# Designing a nanobody against a Bradyrhizobium AMP-binding enzyme

The target is an AMP-binding enzyme from Bradyrhizobium septentrionale.

Target sequence, possibly a single domain: MLLRHPAIAACAIYPLPSELGEDEVAAAVQLRPGHALEAIDVVKHCEGQIAHFAIPRFVRIVTEMPLTENGKIRKVVLRDAGMTADIWDREAAGYKPRR

Starting nanobody, numbered sequentially along the chain: QVQLVESGGGSVQAGGSLRLSCAASGSISSFFAMGWFRQAPGKEREGVAALTTNGRFTYYADSVKGRFTVSLDNAKNTVYLQMNSLKPEDTALYYCAATRRRYGILYLPSSYDYWGQGTQVTVSA

Folding the sequences together gives this model.
């Protein structure tokens, strides 16, 4: 819904607790076949597209989205997976989104 | 300034194998993606195989899946195309290409800024 980029086939925004236990904005992003886009550039795309507080701290580029039988994204699966090793954390990387 | 130099082209009978190499004049880690394209006479240039230099994204054309493998060697600043089970329809001029842009459509020639001179691959029946 929020992320319109030519490379992105599907996107899900979900809460993910930080190391301090507070929920942070996370995005799971599935790319279209043949497209390549890095997690930092997902965040850069959000700059100027959505409000600063909604820009994800955590980005996960996924091969496949967990879907219901109706094709809706199962965000509970993403949340229950937690802090997986493929998650990129922009704060750990030292990147601050532009206003 | 960037130079890409292809080698390894030649003539081979159908069913054979060739390995193409593309040596870059600088570090290939400075590129976002590198890939192989081909152009047969009277046809448009088409993407064959490509990958991002960090290894996270790879593309193969449907016509070459399972037969061709693209890879890179950072130490030698070289990208390879291993071509197995070659068919006459694989005959073409093969080009190496690279881009430094942070987003790319790996199969699309317009995504790439740097091109080699091409190396001919001819597959006889």
């Amino acid at each position: 819904m929020l992320l319109r980029h030519p490379a992105i086939a599907a996107c899900a925004i979900y809460p993910l607790p930080s190391e301090l236990g507070e929920d942070e904005v996370a995005a799971a992003v599935q790319l279209r076949p043949g497209h390549a886009l890095e997690a930092i550039d997902v965040v850069k795309h959000c700059e100027g597209q959505i409000a600063h507080f909604a820009i994800p701290r955590f980005v996960r580029i996924v091969t496949e989205m967990p879907l219901t039988e109706n094709g809706k994204i199962r965000k509970v699966v993403l949340r229950d997976a937690g802090m997986t090793a493929d998650i990129w954390d922009r704060e750990a990387a030292g990147y601050k989104p532009r206003r | 300034q960037v130079q890409l130099v292809e080698s390894g082209g030649g003539s081979v009978q159908a069913g054979g194998s060739l390995r193409l190499s593309c040596a870059a004049s600088g570090s290939i880690s400075s590129f976002f993606a590198m890939g192989w394209f081909r152009q047969a006479p009277g046809k448009e240039r088409e993407g064959v195989a490509a990958l991002t230099t960090n290894g996270r994204f790879t593309y193969y054309a449907d016509s070459v899946k399972g037969r061709f493998t693209v890879s890179l060697d950072n130490a030698k600043n070289t990208v390879y195309l291993q071509m197995n089970s070659l068919k006459p329809e694989d005959t073409a001029l093969y080009y190496c290409a690279a881009t430094r842009r942070r987003y790319g459509i790996l199969y699309l020639p317009s995504s790439y800024d740097y091109w080699g001179q091409g190396t001919q691959v001819t597959v006889s029946a």

All structures here are computed, and the effect of each replacement is inferred from the predicted interface rather than measured.

1. The binder's Y59, in CDR2, only grazes target G34; what happens with Y59K? The variant ranks lower than the starting design, which remains the current lead. Its position on the target is uncertain, and so slight an original contact does little to explain the result.

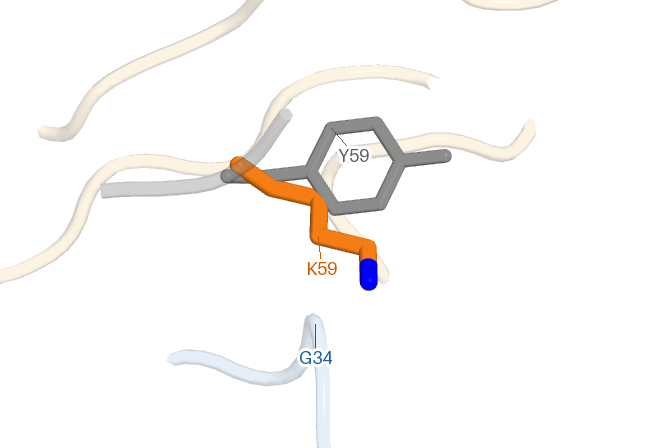
Y59K near target G34, with the old side chain in gray, the new one in orange and target residues in blue. In every panel, a dashed line is a polar contact in that particular model; the description keeps to bonds found in a majority of the models.

2. In CDR3, the binder's L106 rests against target A36 and forms a backbone-to-backbone hydrogen bond with target G34. How does L106F fare? Predicted binding is reduced, and no reliable complex emerges. Phenylalanine offers the same backbone groups, so the likely difficulty is fitting a rigid ring where leucine sits.

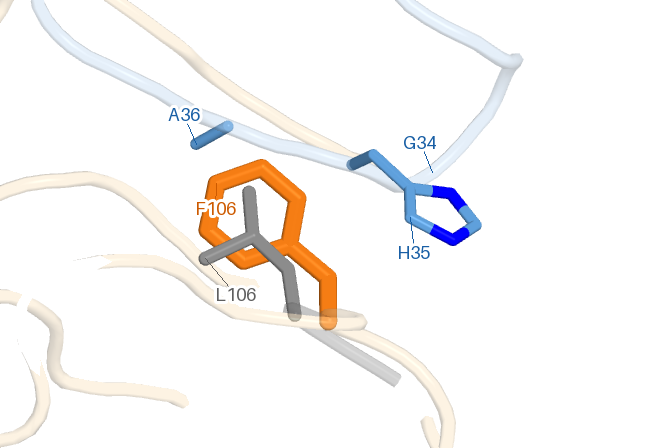
L106F with target G34, H35 and A36.

3. What is the effect of F32N, which replaces a CDR1 ring lying against target A36 with a small amide? It is predicted to be harmful. The new contacts are unclear, but polar asparagine probably covers the alanine's methyl group less well than phenylalanine does.

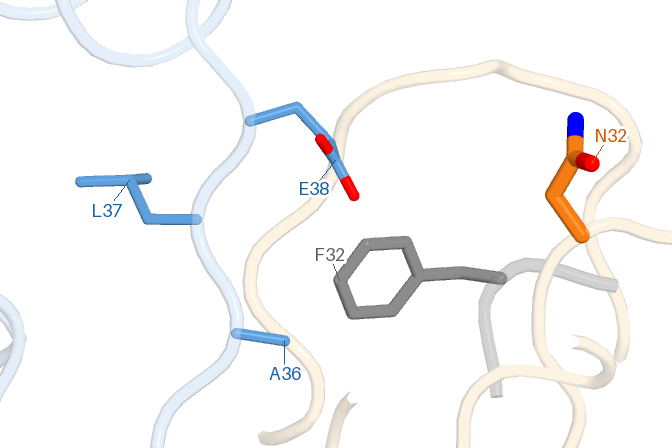
F32N beside target A36, L37 and E38.

4. How does a smaller side chain, in L106T, suit the binder position that meets target G34 and A36? This design is expected to be a weaker binder, and it cannot be placed with confidence. Threonine is shorter and more polar than leucine, so it may give up the nonpolar contact with A36.

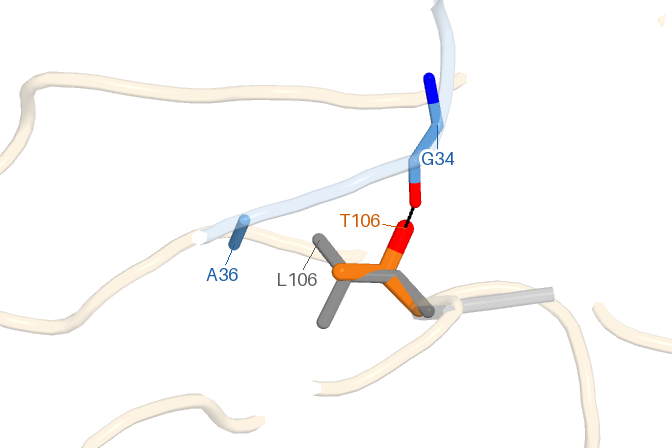
L106T with target G34 and A36.

5. The binder's R102, in CDR3, lies against target D41 and forms a salt bridge with it, but is also near the like charge of target K44. What does the neutral replacement R102Y do? Predicted affinity is lower. With no dependable structure to inspect, a reasonable inference is that losing the salt bridge costs more than easing the repulsion gains.

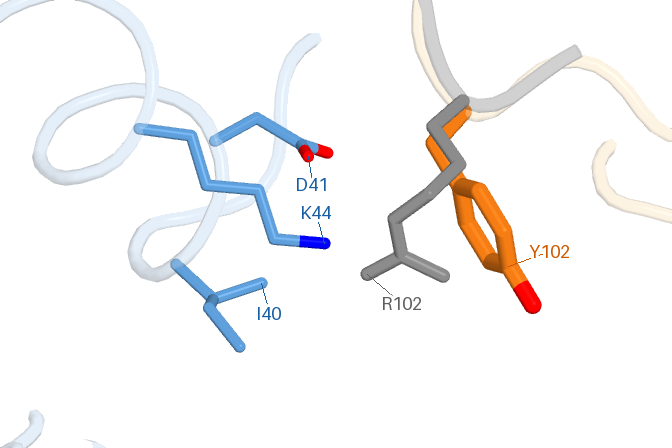
R102Y near target I40, D41 and K44.

6. What follows when F32W enlarges the binder's ring next to target A36? The design ranks below the current lead, still the starting sequence. Where the tryptophan settles is uncertain. Aromatic character alone seems insufficient here, perhaps because the fused rings need too much room.

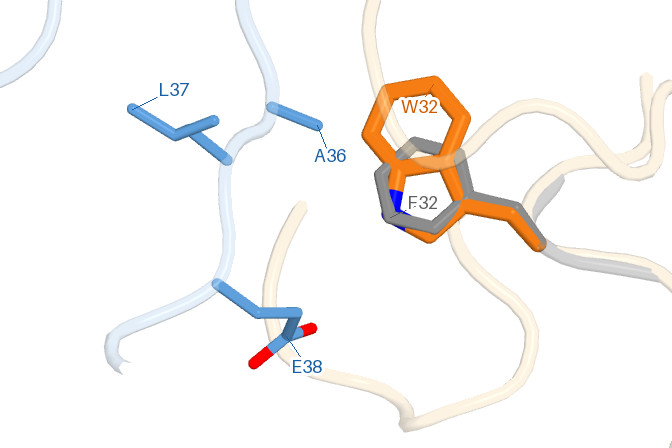
F32W laid onto the earlier design's pose, with target A36, L37 and E38.

7. The backbone of the binder's G104, in CDR3, hydrogen-bonds to the backbone of target A36. What comes of adding a side chain with G104L? Predicted binding is improved, and this variant becomes the current lead. L104 keeps the same bond and adds no target contact of its own, so its contacts do not explain the gain. One possibility is that replacing flexible glycine helps hold the loop in its binding shape.

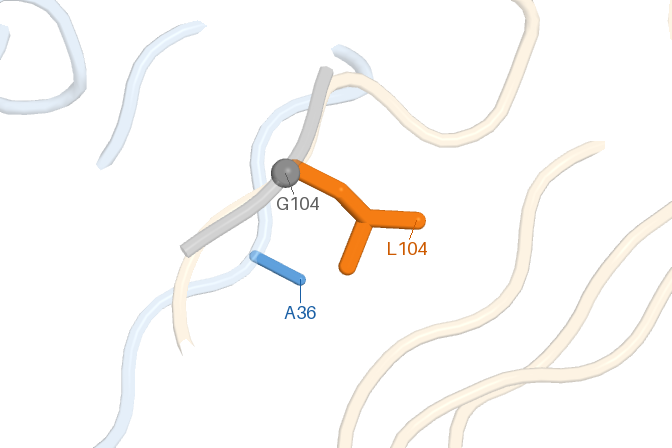
G104L beside target A36.

8. In the current lead, Y103 of CDR3 nestles against target H5, P6, A7, H35 and L37 and hydrogen-bonds to H35. How does Y103H compare? It ranks far lower, with no trustworthy arrangement of the two proteins. Histidine is also a ring capable of hydrogen bonding, but it is probably too small to cover this patch and reach the same partner.

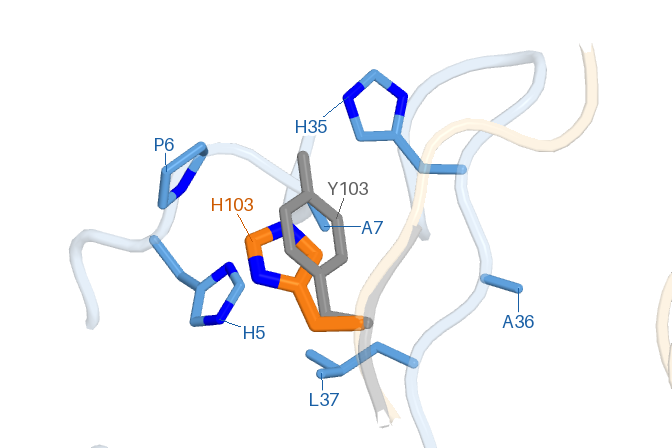
Y103H among target H5, P6, A7, H35, A36 and L37.

9. The binder's I105, also in CDR3, leans on target H35; what does its isomer do in I105L? Predicted affinity is much lower, and the new contacts cannot be assigned. Since size and hydrophobicity hardly change, shape is the likely cause: isoleucine branches next to the backbone, which may suit both the loop and the histidine ring.

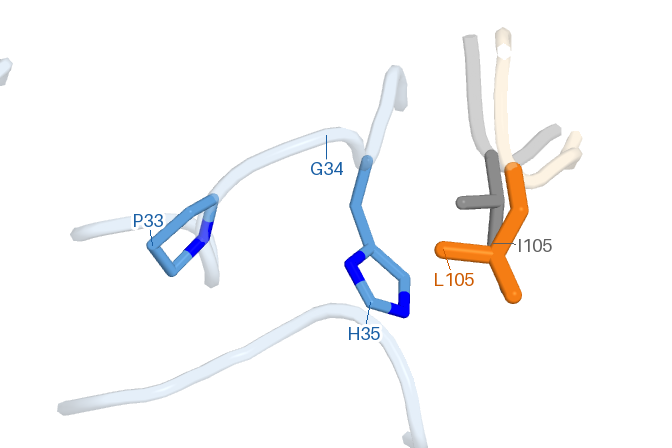
I105L with target P33, G34 and H35.

10. The binder's F57, in CDR2, sits on target L31, A36, L37 and I61, while its L104 bonds to the A36 backbone. What results from F57Y together with L104G? The pair is predicted to be harmful, so the current lead keeps F57 and L104. The variant's binding geometry is unresolved. A hydroxyl may be unwelcome on this nonpolar patch, but restoring glycine undoes an earlier gain and could account for the drop alone.

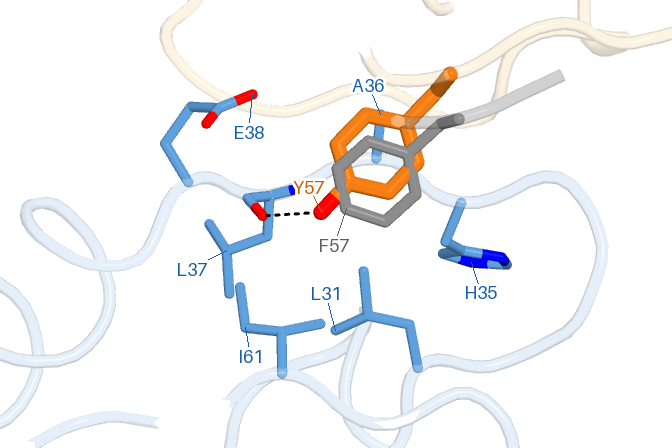
F57Y with target L31, H35, A36, L37, E38 and I61.

11. What about F57N alone, at the binder position facing target L31, A36, L37 and I61? Predicted binding is reduced. The modelled complex is too uncertain to interpret, but a short polar amide would plausibly leave exposed the hydrophobic side chains that the phenyl ring covers.

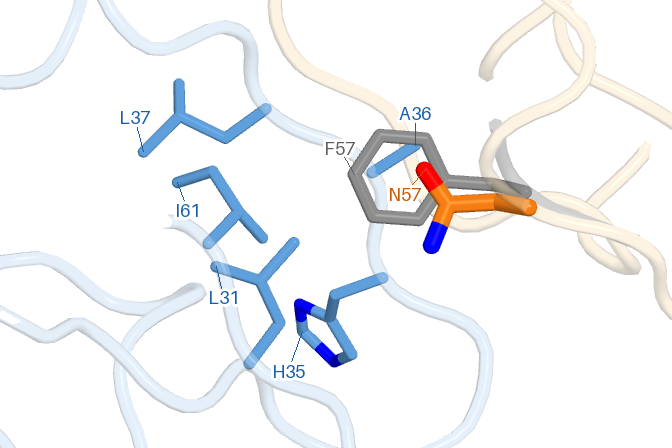
F57N with target L31, H35, A36, L37 and I61.

12. F32 of the current lead touches both target A36 and E38. How does F32L, nonpolar but without a ring, perform? The variant is expected to bind more weakly. L32 makes no lasting contact with the target, which suggests that this position needs the reach or flat face of a ring as well as hydrophobicity.

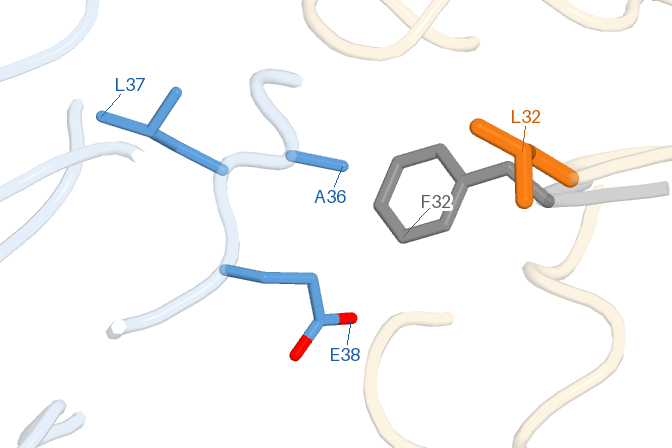
F32L near target A36, L37 and E38.

13. The binder's F32 lies against target A36 and E38, and its N54, in CDR2, hydrogen-bonds to E38. What happens when F32Y and N54G are made together? The design ranks higher, and both replacements pass into the current lead. Y32 preserves the packing and adds a hydrogen bond to E38, while G54 has no persistent target contact. Tyrosine may suit the site by combining a phenylalanine-sized ring with a donor for the carboxylate, though this trial cannot separate the two replacements.

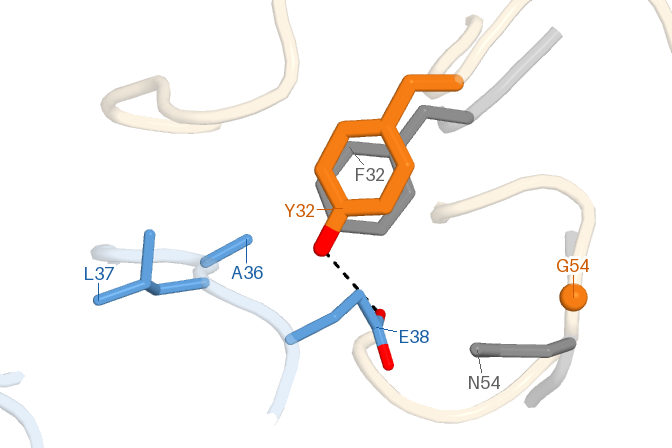
F32Y and N54G with target A36, L37 and E38.

14. The binder's R102 pairs with the charge of target D41, and its I105 contacts target H35. What is the joint effect of R102K and I105S? Predicted binding is sharply reduced, and the nanobody finds no well-defined placement. Lysine keeps the charge but lacks arginine's broad hydrogen-bonding group, while serine removes most of the nonpolar surface at 105. Either or both could be responsible.

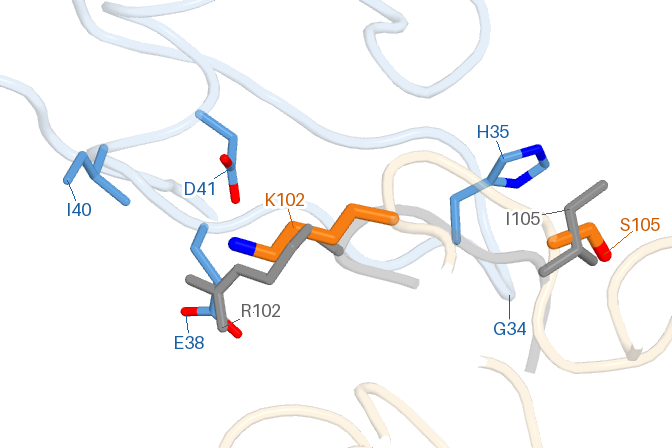
R102K and I105S with target G34, H35, E38, I40 and D41.

15. The binder's Y103 spans target H5, P6, A7, H35 and L37, next to the backbone bond between its L104 and target A36. What if Y103L and L104F move the aromatic ring along by a residue? The result is expected to be a far weaker binder, and its contacts are uncertain. Losing tyrosine's packing and its hydrogen bond to H35 would fit trial 8, although F104 may also contribute.

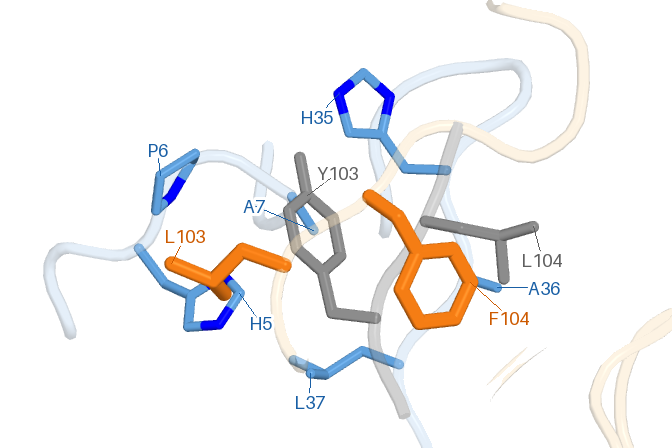
Y103L and L104F with target H5, P6, A7, H35, A36 and L37.

16. How does L106Y affect the binder, given that leucine bonds to the backbone of target G34 and touches target A36? It is predicted to be very harmful, and yields no convincing bound structure. Taken with the phenylalanine and threonine trials, this suggests a preference for a medium-sized aliphatic side chain.

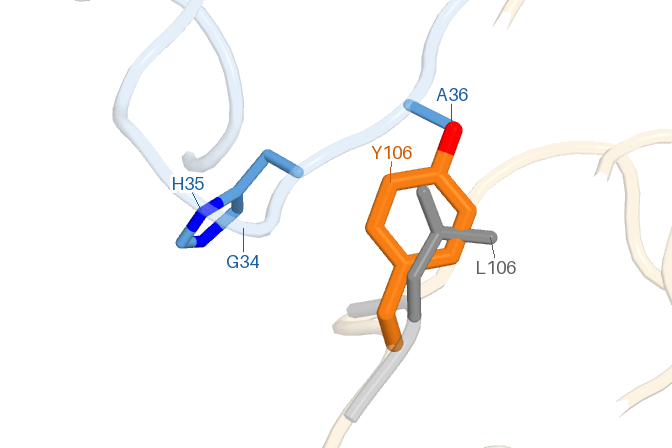
L106Y beside target G34, H35 and A36.

17. The binder's L104 meets target A36 through its backbone alone; what does the shorter side chain of L104V bring? Predicted affinity is higher, making this the current lead. V104 retains the backbone bond. Elsewhere, binder Y32 gains a hydrogen bond to the backbone of target L37, while binder Y103 loses its contact with L37. Valine branches next to the backbone and favors extended conformations, so it may shape the loop better than leucine or glycine and subtly reseat the nanobody.

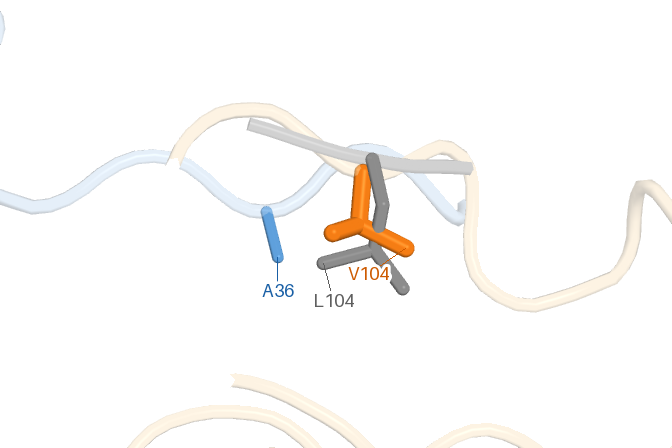
L104V beside target A36.

18. In CDR2, the binder's T52 makes only glancing contact with target A36. What does T52K do? The variant ranks far below the current lead and has no reliably modelled position. The lost contact seems too minor to explain this. A long, charged lysine may instead crowd neighboring residues or become buried without a partner.

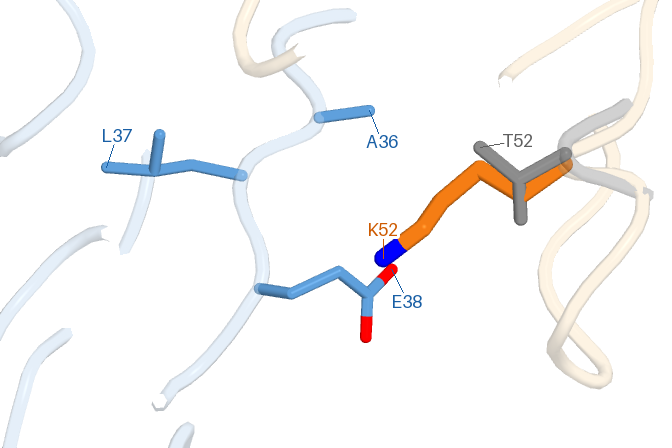
T52K laid onto the earlier design's pose, with target A36, L37 and E38.

19. The binder's I105 rests on target H35, whereas S110, further along CDR3, has no consistent target contact. How do I105A and S110P fare together? Predicted binding is reduced, and neither is kept. A105 still touches H35 and P110 forms no stable contact, but binder Y103 loses its hydrogen bond to H35. Alanine may support that arrangement less well, or proline may alter the loop; the trial does not distinguish them.

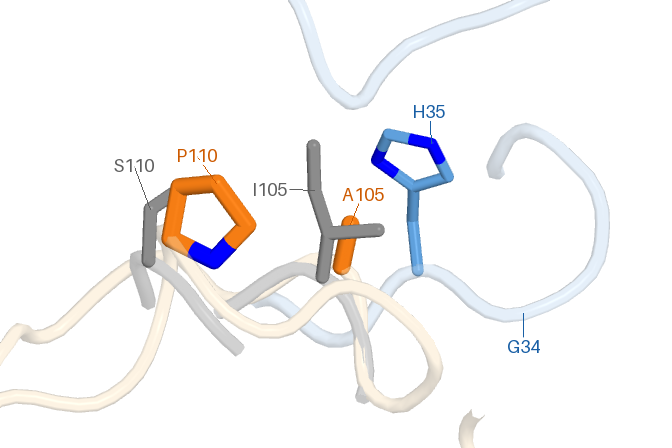
I105A and S110P with target G34 and H35.

The best design overall comes from trial 17. It carries F32Y, N54G and G104V relative to the starting nanobody, ranks far higher than it, and has a confidently predicted interface.

Final sequence: QVQLVESGGGSVQAGGSLRLSCAASGSISSFYAMGWFRQAPGKEREGVAALTTGGRFTYYADSVKGRFTVSLDNAKNTVYLQMNSLKPEDTALYYCAATRRRYVILYLPSSYDYWGQGTQVTVSA

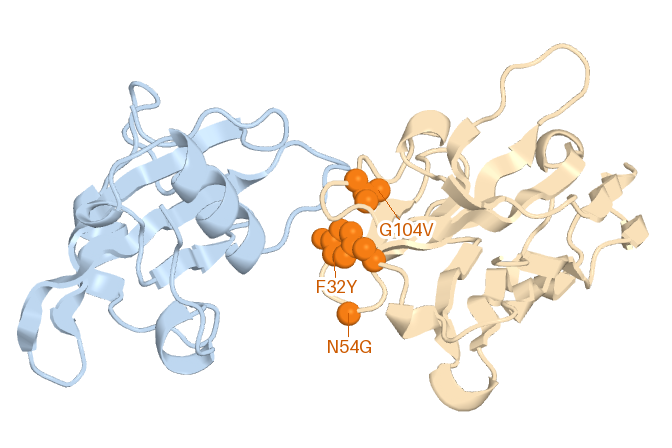
The whole final complex, with the target in pale blue, the binder in pale orange and the side chains that differ from the start as orange spheres.

The predictions favor a binder whose CDR3 follows the target's G34 to A36 stretch, with backbone hydrogen bonds from binder position 104 to target A36 and from 106 to target G34. Among the binder residues tried, they prefer valine at 104, isoleucine at 105 against target H35, and leucine at 106 against target A36. On one side, binder Y103 covers target H5, P6, A7 and H35, and binder R102 forms a salt bridge with target D41. On the other, binder Y107, which no trial varies, rests on target G34.

Outside CDR3, the predictions favor phenylalanine at binder position 57, on the hydrophobic patch of target L31, A36, L37 and I61. They also favor tyrosine at 32, tested only alongside G54, where it hydrogen-bonds to target E38 and the L37 backbone.

They argue against lysine at binder positions 52 and 59, rings or threonine at 106, asparagine at 57, tyrosine at 102, and asparagine, leucine or tryptophan at 32. Even the mild-looking Y103H and I105L are predicted to be very harmful, so this target appears to need closely matched side-chain shapes as well as suitable chemistry.